The target is a META domain-containing protein from Thalassospira.

Target sequence: MHTTKPIMFSAVAMTGALLLSACNTTGQMNTADDWKNVTGKDWHLTMLSDGGQTFTFRPTSPMQPSAVFSEDGKVNGSSGCNSYFGTYDQDGNQLTFSPLGATRKMCLNGAMAIEAAFNSATTQVTHWKLGNNQLVLIDRDGKTIMTFTTKAL

Starting binder sequence: NHHGHHFKFTKSQEKFYARFQKANEKLEKKVEKSKNEEEAYKLFYKFLKKFDKDPDFNKYIKDVGDGLSKEDTYKMFAAQFKEYLEDVEEAKKQ

Structure prediction before any mutation:
């Protein structure tokens, strides 16, 4: 006569599995760092790594790169000296840039080095994440290669 | 092929650009040894005057300048040089 103990155990296990499923669904809803929070904002580059050099930028630098991601899949901004434009493809946490078009002004060596590093870095981006006014772009190895901020307001 | 053509220089543009980059590197070495901001800006002005009458420089501005006048190009260079000079002075304090 196994009246209560085996049945009680089975019921608890089923209840536990159901709760885990519900928590996962709720957790997915709470991670709605969705792309809508990125689009339409002026993102200013704070850090850039192209695998060889790392650059940081003063907020007032005339050579600070920038990006605006339009909802229609277009991206544009400054790469440090020249203006750039192109398209991006975003799917979940994945992000890729098309080859970027740019203006071709002649610039001093410091500005050209930033531009070269920025253009190289955009070819390496595979993922993105967003938190507290910081956009982080990440390569295939999980390395952070660009961080941007926007002025809240 | 769309991916292979984000910009192209002619051979003469590439040769000029290489010469410009070397002159800029020489300017930077001199500025790093300069005694003060006034001397640094004299070096920068001399660098600009070197290219002001350079036919390859003027052709580049005309052909590839993206509507930017030579005057606006010089304003852009001045802003970039100011930032570079601030970095040089900051590095000397370390």
């Amino acid at each position: 006569m196994h009246t209560t103990k085996p049945i009680m155990f089975s019921a608890v296990a089923m209840t536990g599995a159901l709760l885990l499923s519900a928590c996962n669904t709720t957790g997915q809803m709470n991670t709605a760092d969705d792309w809508k929070n990125v689009t339409g904002k002026d993102w200013h580059l704070t850090m850039l790594s192209d695998g060889g050099q790392t650059f940081t930028f003063r907020p007032t630098s005339p050579m600070q790169p920038s990006a605006v991601f339009s909802e229609d899949g277009k991206v544009n901004g400054s790469s440090g000296c020249n203006s750039y434009f192109g398209t991006y493809d975003q799917d979940g946490n994945q992000l890729t840039f098309s080859p970027l078009g740019a203006t071709r002004k002649m610039c001093l060596n410091g500005a050209m080095a930033i531009e070269a590093a920025f253009n190289s870095a955009t070819t390496q981006v595979t993922h993105w994440k967003l938190g507290n006014n910081q956009l982080v772009l990440i390569d295939r190895d999980g390395k952070t290669i660009m961080t941007f901020t926007t002025k809240a307001l | 092929n769309h991916h292979g053509h984000h910009f192209k220089f002619t051979k003469s543009q590439e040769k000029f650009y290489a010469r410009f980059q070397k002159a800029n590197e020489k300017l930077e070495k001199k500025v790093e040894k300069s005694k003060n901001e006034e001397e640094a800006y004299k070096l920068f002005y001399k660098f600009l005057k070197k290219f002001d009458k350079d036919p390859d420089f003027n052709k580049y501005i005309k052909d590839v300048g993206d509507g930017l006048s030579k005057e606006d190009t010089y304003k852009m260079f001045a802003a970039q040089f100011k930032e570079y000079l601030e970095d040089v002075e900051e590095a000397k304090k370390q």

All structures and binding outcomes described here come from computation, not measurement.

## Trial 1: N24M and F44M

The binder's Asn24 lies against the target's Leu108 and Asn109 and hydrogen-bonds to the Asn109 backbone, while the binder's Phe44 only grazes Leu108. What happens when both become methionine?

Prediction: Binding is far weaker than for the starting design, which remains the running best. No reliable binding arrangement emerges. Methionine cannot replace the side-chain hydrogen bond of Asn24, though either substitution could be responsible.

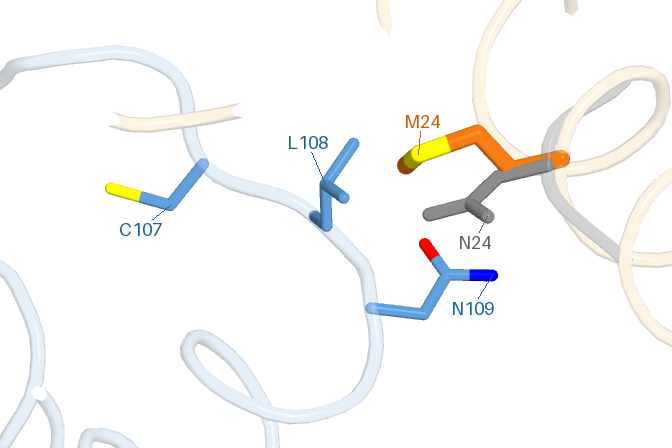
N24M overlaid on the earlier pose near Cys107, Leu108 and Asn109, with the old side chain gray, the new one orange and target residues blue. Each close-up shows one of several predicted models, with close polar atoms joined by dashes; the description keeps to bonds found in a majority of the models.

## Trial 2: N24S and V64F

Val64, in the binder's third helix, brushes the target's Arg104 and Lys105. How does phenylalanine there fare alongside serine in place of Asn24, the partner of the target's Asn109?

Prediction: The pair is predicted to strengthen binding and becomes the running best. The binder shifts, with Ser24 keeping the backbone hydrogen bond and Phe64 resting against Arg104. The binder's Glu28 now hydrogen-bonds to the target's Asn109 and the Gly110 backbone. A smaller polar residue and a broader packing surface may both help, but their effects cannot be separated.

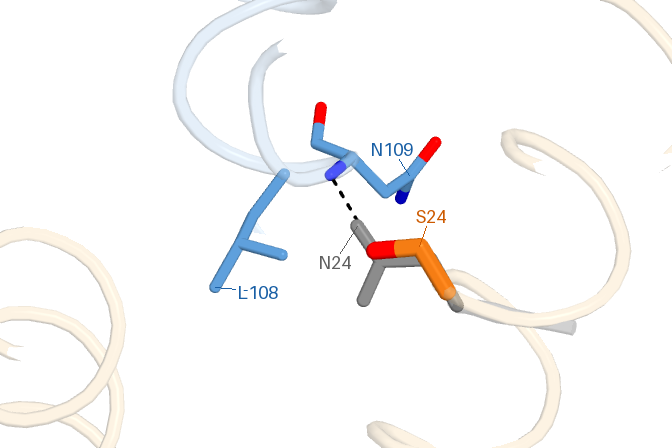
N24S near the target's Leu108 and Asn109, with the old binder overlaid on the new pose.

## Trial 3: F20M and E28R

In the binder's first helix, Phe20 contacts the target's Met106 and Leu108, and Glu28 hydrogen-bonds to Asn109 and Gly110. What do methionine and arginine do in their places?

Prediction: The variant ranks far worse and is dropped. It docks differently, with Met20 touching only Leu108 and Arg28 skimming target residues 104 to 106. Losing the aromatic ring, losing the hydrogen-bond acceptor, or both may explain this.

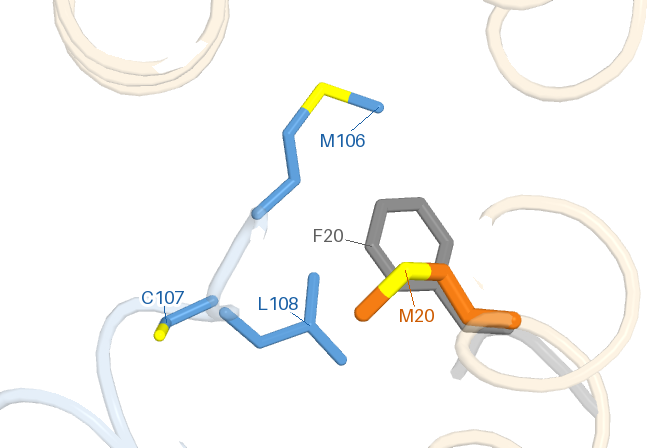
F20M near the target's Met106, Cys107 and Leu108, with the old binder overlaid on the new pose.

## Trial 4: F20I

Can isoleucine alone take over the contacts of the binder's Phe20 with the target's Met106 and Leu108?

Prediction: Binding is much weaker, with no dependable placement of the binder, so Phe20 stays. Hydrophobicity alone seems insufficient. Isoleucine, like methionine, lacks the broad, flat ring that probably fits this spot.

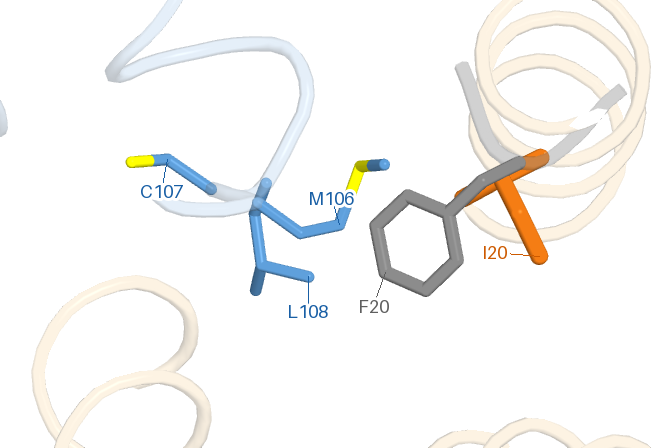
F20I overlaid on the earlier pose near the target's Met106, Cys107 and Leu108.

## Trial 5: F9P and Q80M

The binder's Phe9 leans on the target's Arg104 from a loop. Gln80, in the binder's fourth helix, sits among Met63, Leu108 and Ala111 and hydrogen-bonds to the Leu108 backbone. What follows from proline at 9 and methionine at 80?

Prediction: This design is predicted to bind far worse, has no convincing docked structure and is discarded. Methionine suits greasy neighbours but cannot donate the hydrogen bond, while proline removes a ring and constrains the loop. Either could matter.

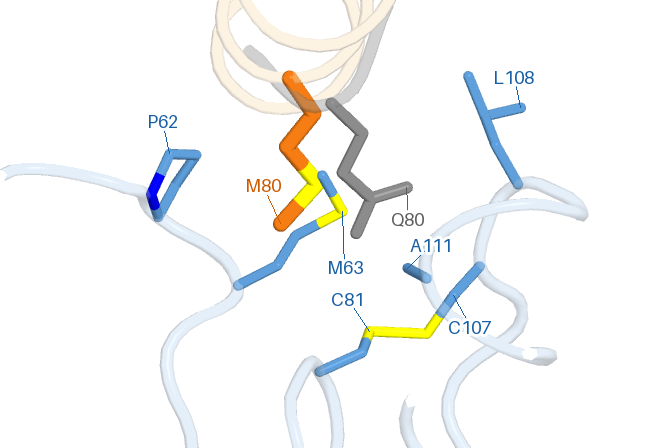
Q80M overlaid on the earlier pose near the target's Met63, Leu108 and Ala111.

## Trial 6: H6G and F77D

The binder's His6 has no stable target partner, while its Phe77 covers the target's Met106, Cys107 and Leu108. How do glycine at 6 and aspartate at 77 compare?

Prediction: Binding weakens sharply, no reliable complex forms, and neither substitution is kept. Burying a charge against nonpolar side chains is costly, making Asp77 the likelier cause, although it is not tested alone.

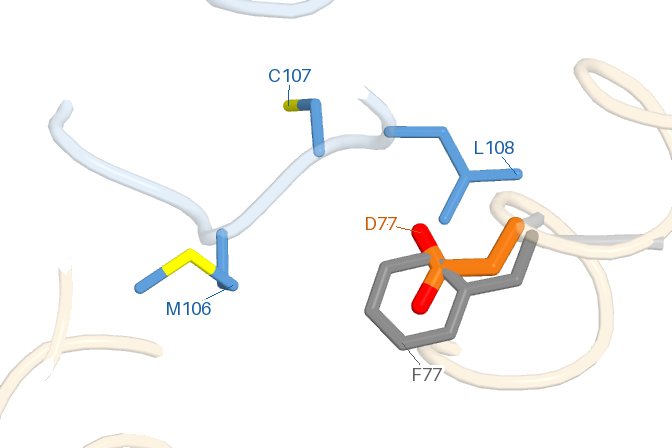
F77D overlaid on the earlier pose near the target's Met106, Cys107 and Leu108.

## Trial 7: E89M

Glu89, in the binder's fourth helix, makes no lasting contact with the target. What does methionine change?

Prediction: Binding is about the same, and the running best stands. Met89 also stays clear of the target. The binder's Met76 gains contact with Cys107 and its Glu90 loses a salt bridge to Arg58, with no evident net effect.

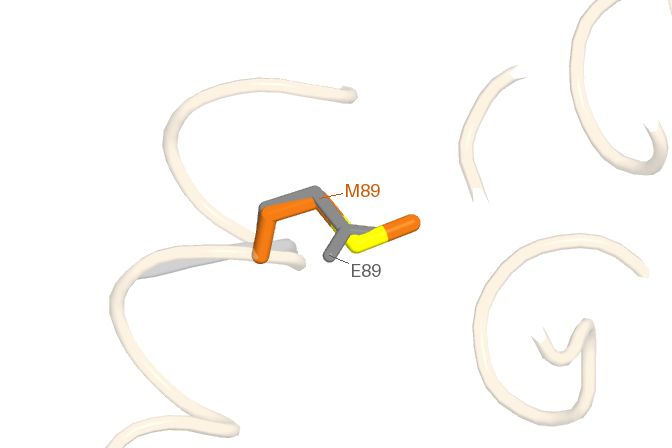
E89M, with no target residue close enough to be drawn.

## Trial 8: S34A

The binder's Ser34 sits in a loop without a steady target contact. How does alanine fare there?

Prediction: The design ranks about level with the running best and is not adopted. Ala34 finds no partner either, so the missing hydroxyl probably matters little to the interface.

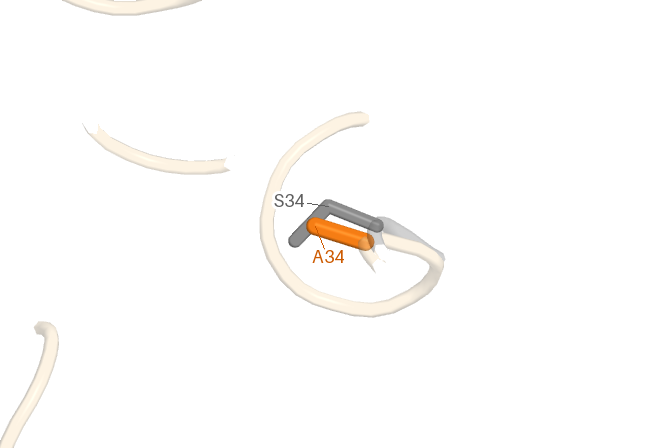
S34A, with no target residue close enough to be drawn.

## Trial 9: Y17K

Tyr17, in the binder's first helix, rests against the target's Met106 and Met112. What happens with lysine instead?

Prediction: Binding is stronger, and Y17K joins the running best. Lys17 has no consistent target contact in this model. The binder's Met76 trades the target's Cys81 for Cys107, which Gln80 now touches too. Removing the bulky ring may let the surfaces settle differently, but the contacts do not clearly explain the gain.

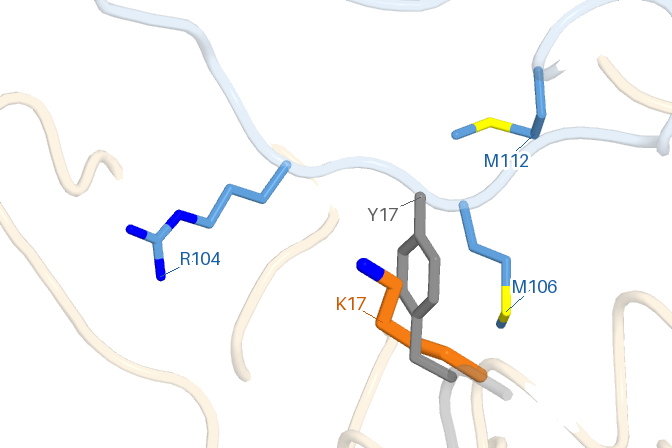
Y17K near the target's Arg104, Met106 and Met112.

## Trial 10: L85M and D87E

The binder's Leu85 has no regular target contact, while its Asp87 forms a salt bridge with the target's Arg58. What comes of methionine at 85 and the longer glutamate at 87?

Prediction: Binding is essentially unchanged, and the pair is set aside. Met85 remains out of contact and Glu87 only just reaches Arg58. The binder also loses contacts from Phe7 to Arg104 and from Met76 and Gln80 to Cys107, while Met76 regains Cys81. The salt bridge from position 87 appears dispensable.

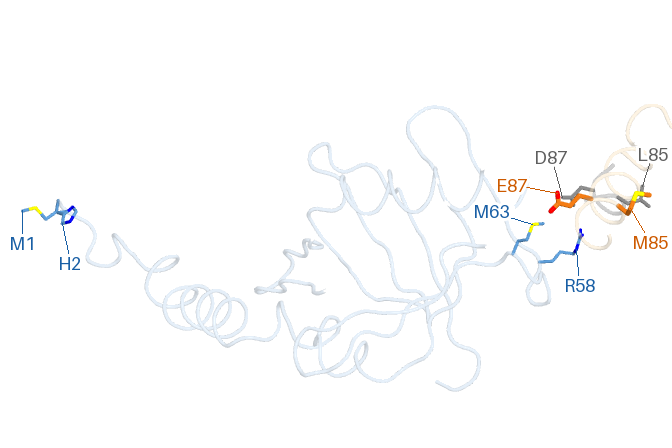
D87E and L85M, shown with the target's Met1, His2, Arg58 and Met63.

## Trial 11: F16Y and E86D

In the running best, the binder's Phe16 has no persistent target contact, and its Glu86 pairs with the target's Arg58. What is the effect of tyrosine at 16 and aspartate at 86?

Prediction: The pair is predicted to weaken binding and is not kept. The shorter Asp86 scarcely reaches Arg58. Tyr16 meets the target's Met106, but the binder's Phe77 loses that residue and its Tyr60 loses a hydrogen bond to the Arg104 backbone. Either the lost salt bridge or crowding near Met106 could be to blame.

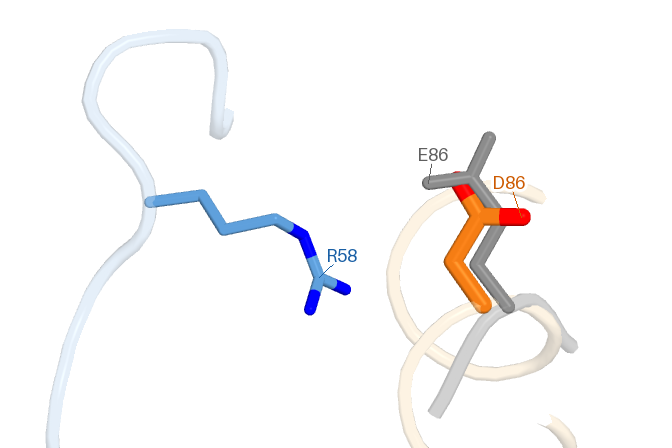
E86D near the target's Arg58.

## Trial 12: E25Q and Q80K

The binder's Glu25 touches the target's Asn109. Its Gln80 contacts Met63, Cys107, Leu108 and Ala111 and hydrogen-bonds to the Leu108 backbone. How do glutamine at 25 and lysine at 80 perform?

Prediction: The variant ranks far worse, lacks a trustworthy docked position and is dropped. Lysine brings a charge into largely nonpolar surroundings, a plausible cause, though E25Q may contribute.

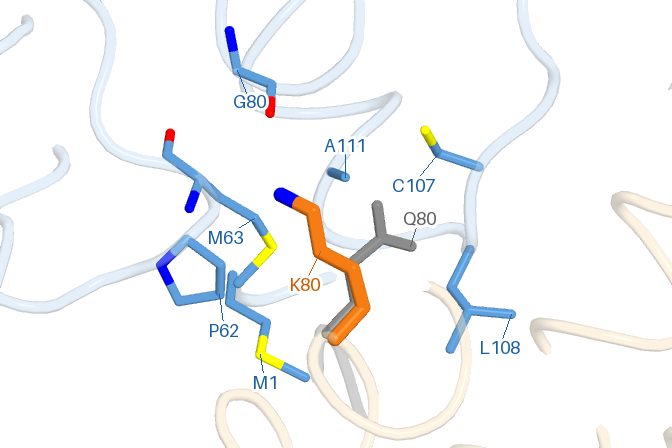
Q80K overlaid on the earlier pose near the target's Met63, Cys107, Leu108 and Ala111.

## Trial 13: D87N

What happens when the binder's Asp87, the salt-bridge partner of the target's Arg58, becomes neutral asparagine?

Prediction: Binding holds about steady, and the running best is unchanged. Asn87 hydrogen-bonds to Arg58, while the binder's Glu83 loses a backbone hydrogen bond to it. The charge at 87 seems optional, perhaps because other acidic residues lie nearby.

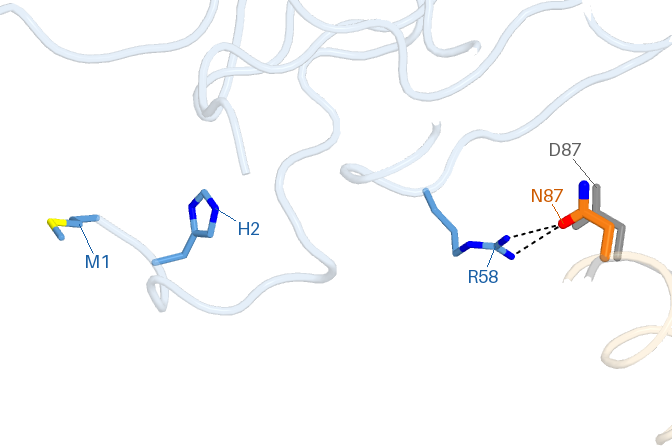
D87N, shown with the target's Met1, His2 and Arg58.

## Trial 14: Q21M and E25I

The binder's Gln21 hydrogen-bonds to the backbone of the target's Cys107 and touches Met112, while its Glu25 lies against Asn109. What results from making them methionine and isoleucine?

Prediction: The design is predicted to bind better and becomes the running best. Met21 nestles against Asn109 and Met112, and Ile25 keeps the Asn109 contact, although the binder's Phe20 loses Leu108. Nonpolar packing may outweigh the lost hydrogen bond, but neither substitution can be credited alone.

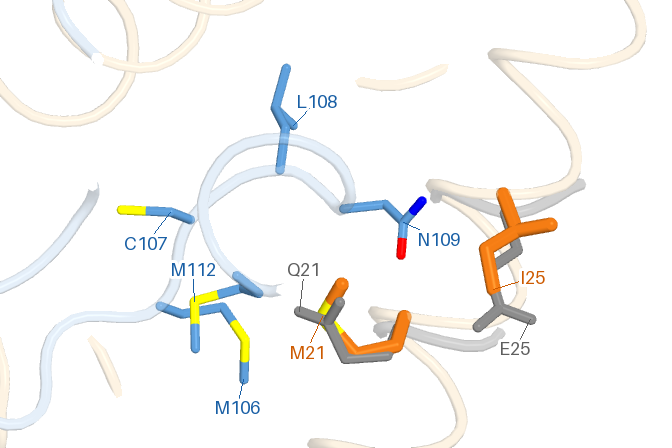
Q21M and E25I near the target's Cys107, Asn109 and Met112.

## Trial 15: F64K and Q80S

The binder's Phe64 lies along the target's Arg104, and its Gln80 reaches between Met63 and Ala111 to hydrogen-bond with the Leu108 backbone. How do lysine at 64 and serine at 80 fare?

Prediction: Binding is far weaker, no well-defined complex appears, and both are discarded. Lysine would put like charges together, and serine is probably too short to reach the backbone. Their shares of the loss are unknown.

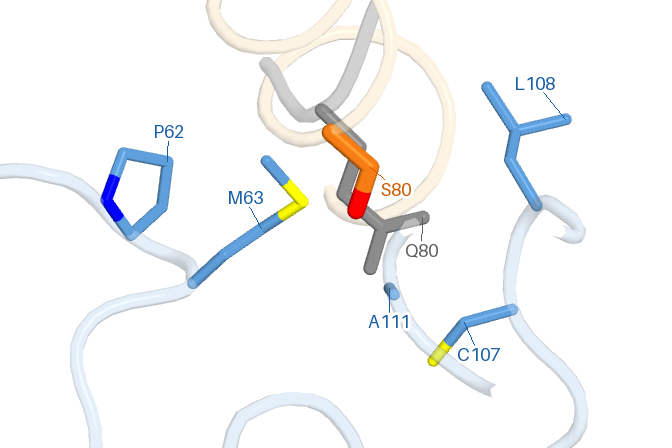
Q80S overlaid on the earlier pose near the target's Met63, Cys107, Leu108 and Ala111.

## Trial 16: F9Y

The binder's Phe9 rests on the target's Arg104. What does adding a hydroxyl to its ring do?

Prediction: The ranking is about the same, so Phe9 is retained. Tyr9 keeps the contact, and the binder's His3 also meets Arg104. Either aromatic ring seems able to sit against the arginine.

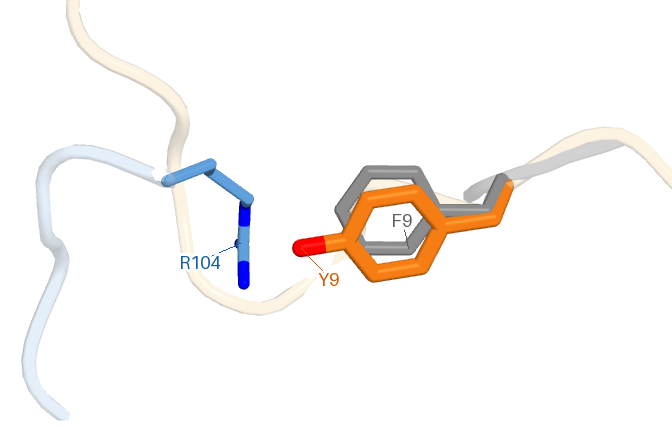
F9Y near the target's Arg104, with the old binder overlaid on the new pose.

## Trial 17: F9Y and Q80N

What if tyrosine again replaces the binder's Phe9 beside the target's Arg104, while Gln80, which hydrogen-bonds to the target's Leu108 backbone, becomes asparagine?

Prediction: Binding is much weaker, and the running best stands. Asn80 still touches Met63 and Leu108 but loses the hydrogen bond, along with Cys107 and Ala111. New contacts from the binder's Met21 to Met106 and Glu83 to Ser61 do not compensate. Since F9Y alone makes little difference, Q80N is the likely cause: the same amide, one carbon shorter, apparently cannot reach.

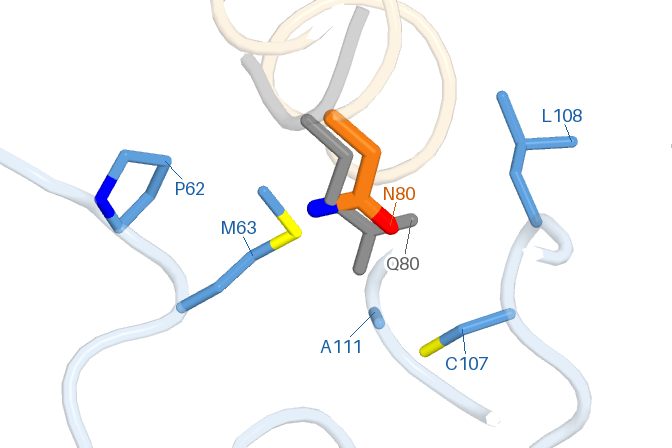
Q80N near the target's Met63, Cys107, Leu108 and Ala111.

## The final design

The overall best comes from trial 14 and carries Y17K, Q21M, N24S, E25I and V64F. It is predicted to bind far better than the starting design, with a confidently modelled interface.

Final binder sequence: NHHGHHFKFTKSQEKFKARFMKASIKLEKKVEKSKNEEEAYKLFYKFLKKFDKDPDFNKYIKDFGDGLSKEDTYKMFAAQFKEYLEDVEEAKKQ

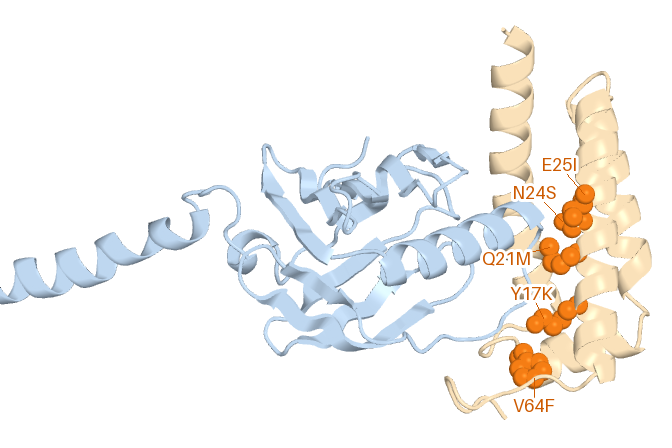
The whole final complex, with the target pale blue, the binder pale orange and side chains that differ from the start as orange spheres.

## What this target wants

The predictions favor a binder that wraps the target's stretch from Arg104 to Met112. At its centre, keep the binder's Gln80, which combines close packing with a hydrogen bond to the Leu108 backbone. Every variant replacing it ranks far worse, with asparagine giving the clearest evidence. Keep aromatic Phe20 and Phe77 against the nonpolar patch from Met106 to Leu108. Avoid isoleucine at 20, and probably methionine there or a charge at 77.

Near the target's Asn109, Gly110 and Met112, the favored binder has a small hydrogen-bonding residue at 24, glutamate at 28 and nonpolar side chains at 21 and 25, though these are tested only in pairs. At 17, lysine ranks above tyrosine, and it touches Met106 in the final model.

The target's Arg104 appears to suit aromatic rings at binder positions 9 and 64, with Tyr60 hydrogen-bonding to its backbone, so proline at 9 and lysine at 64 are best treated with caution. The target's Arg58 pairs with the binder's Glu83, Glu86 and Asp87. Shortening Glu86 may be costly, whereas 87 tolerates glutamate or asparagine. The substitutions tried at 34, 85 and 89, which lack steady target contacts, offer no predicted gain.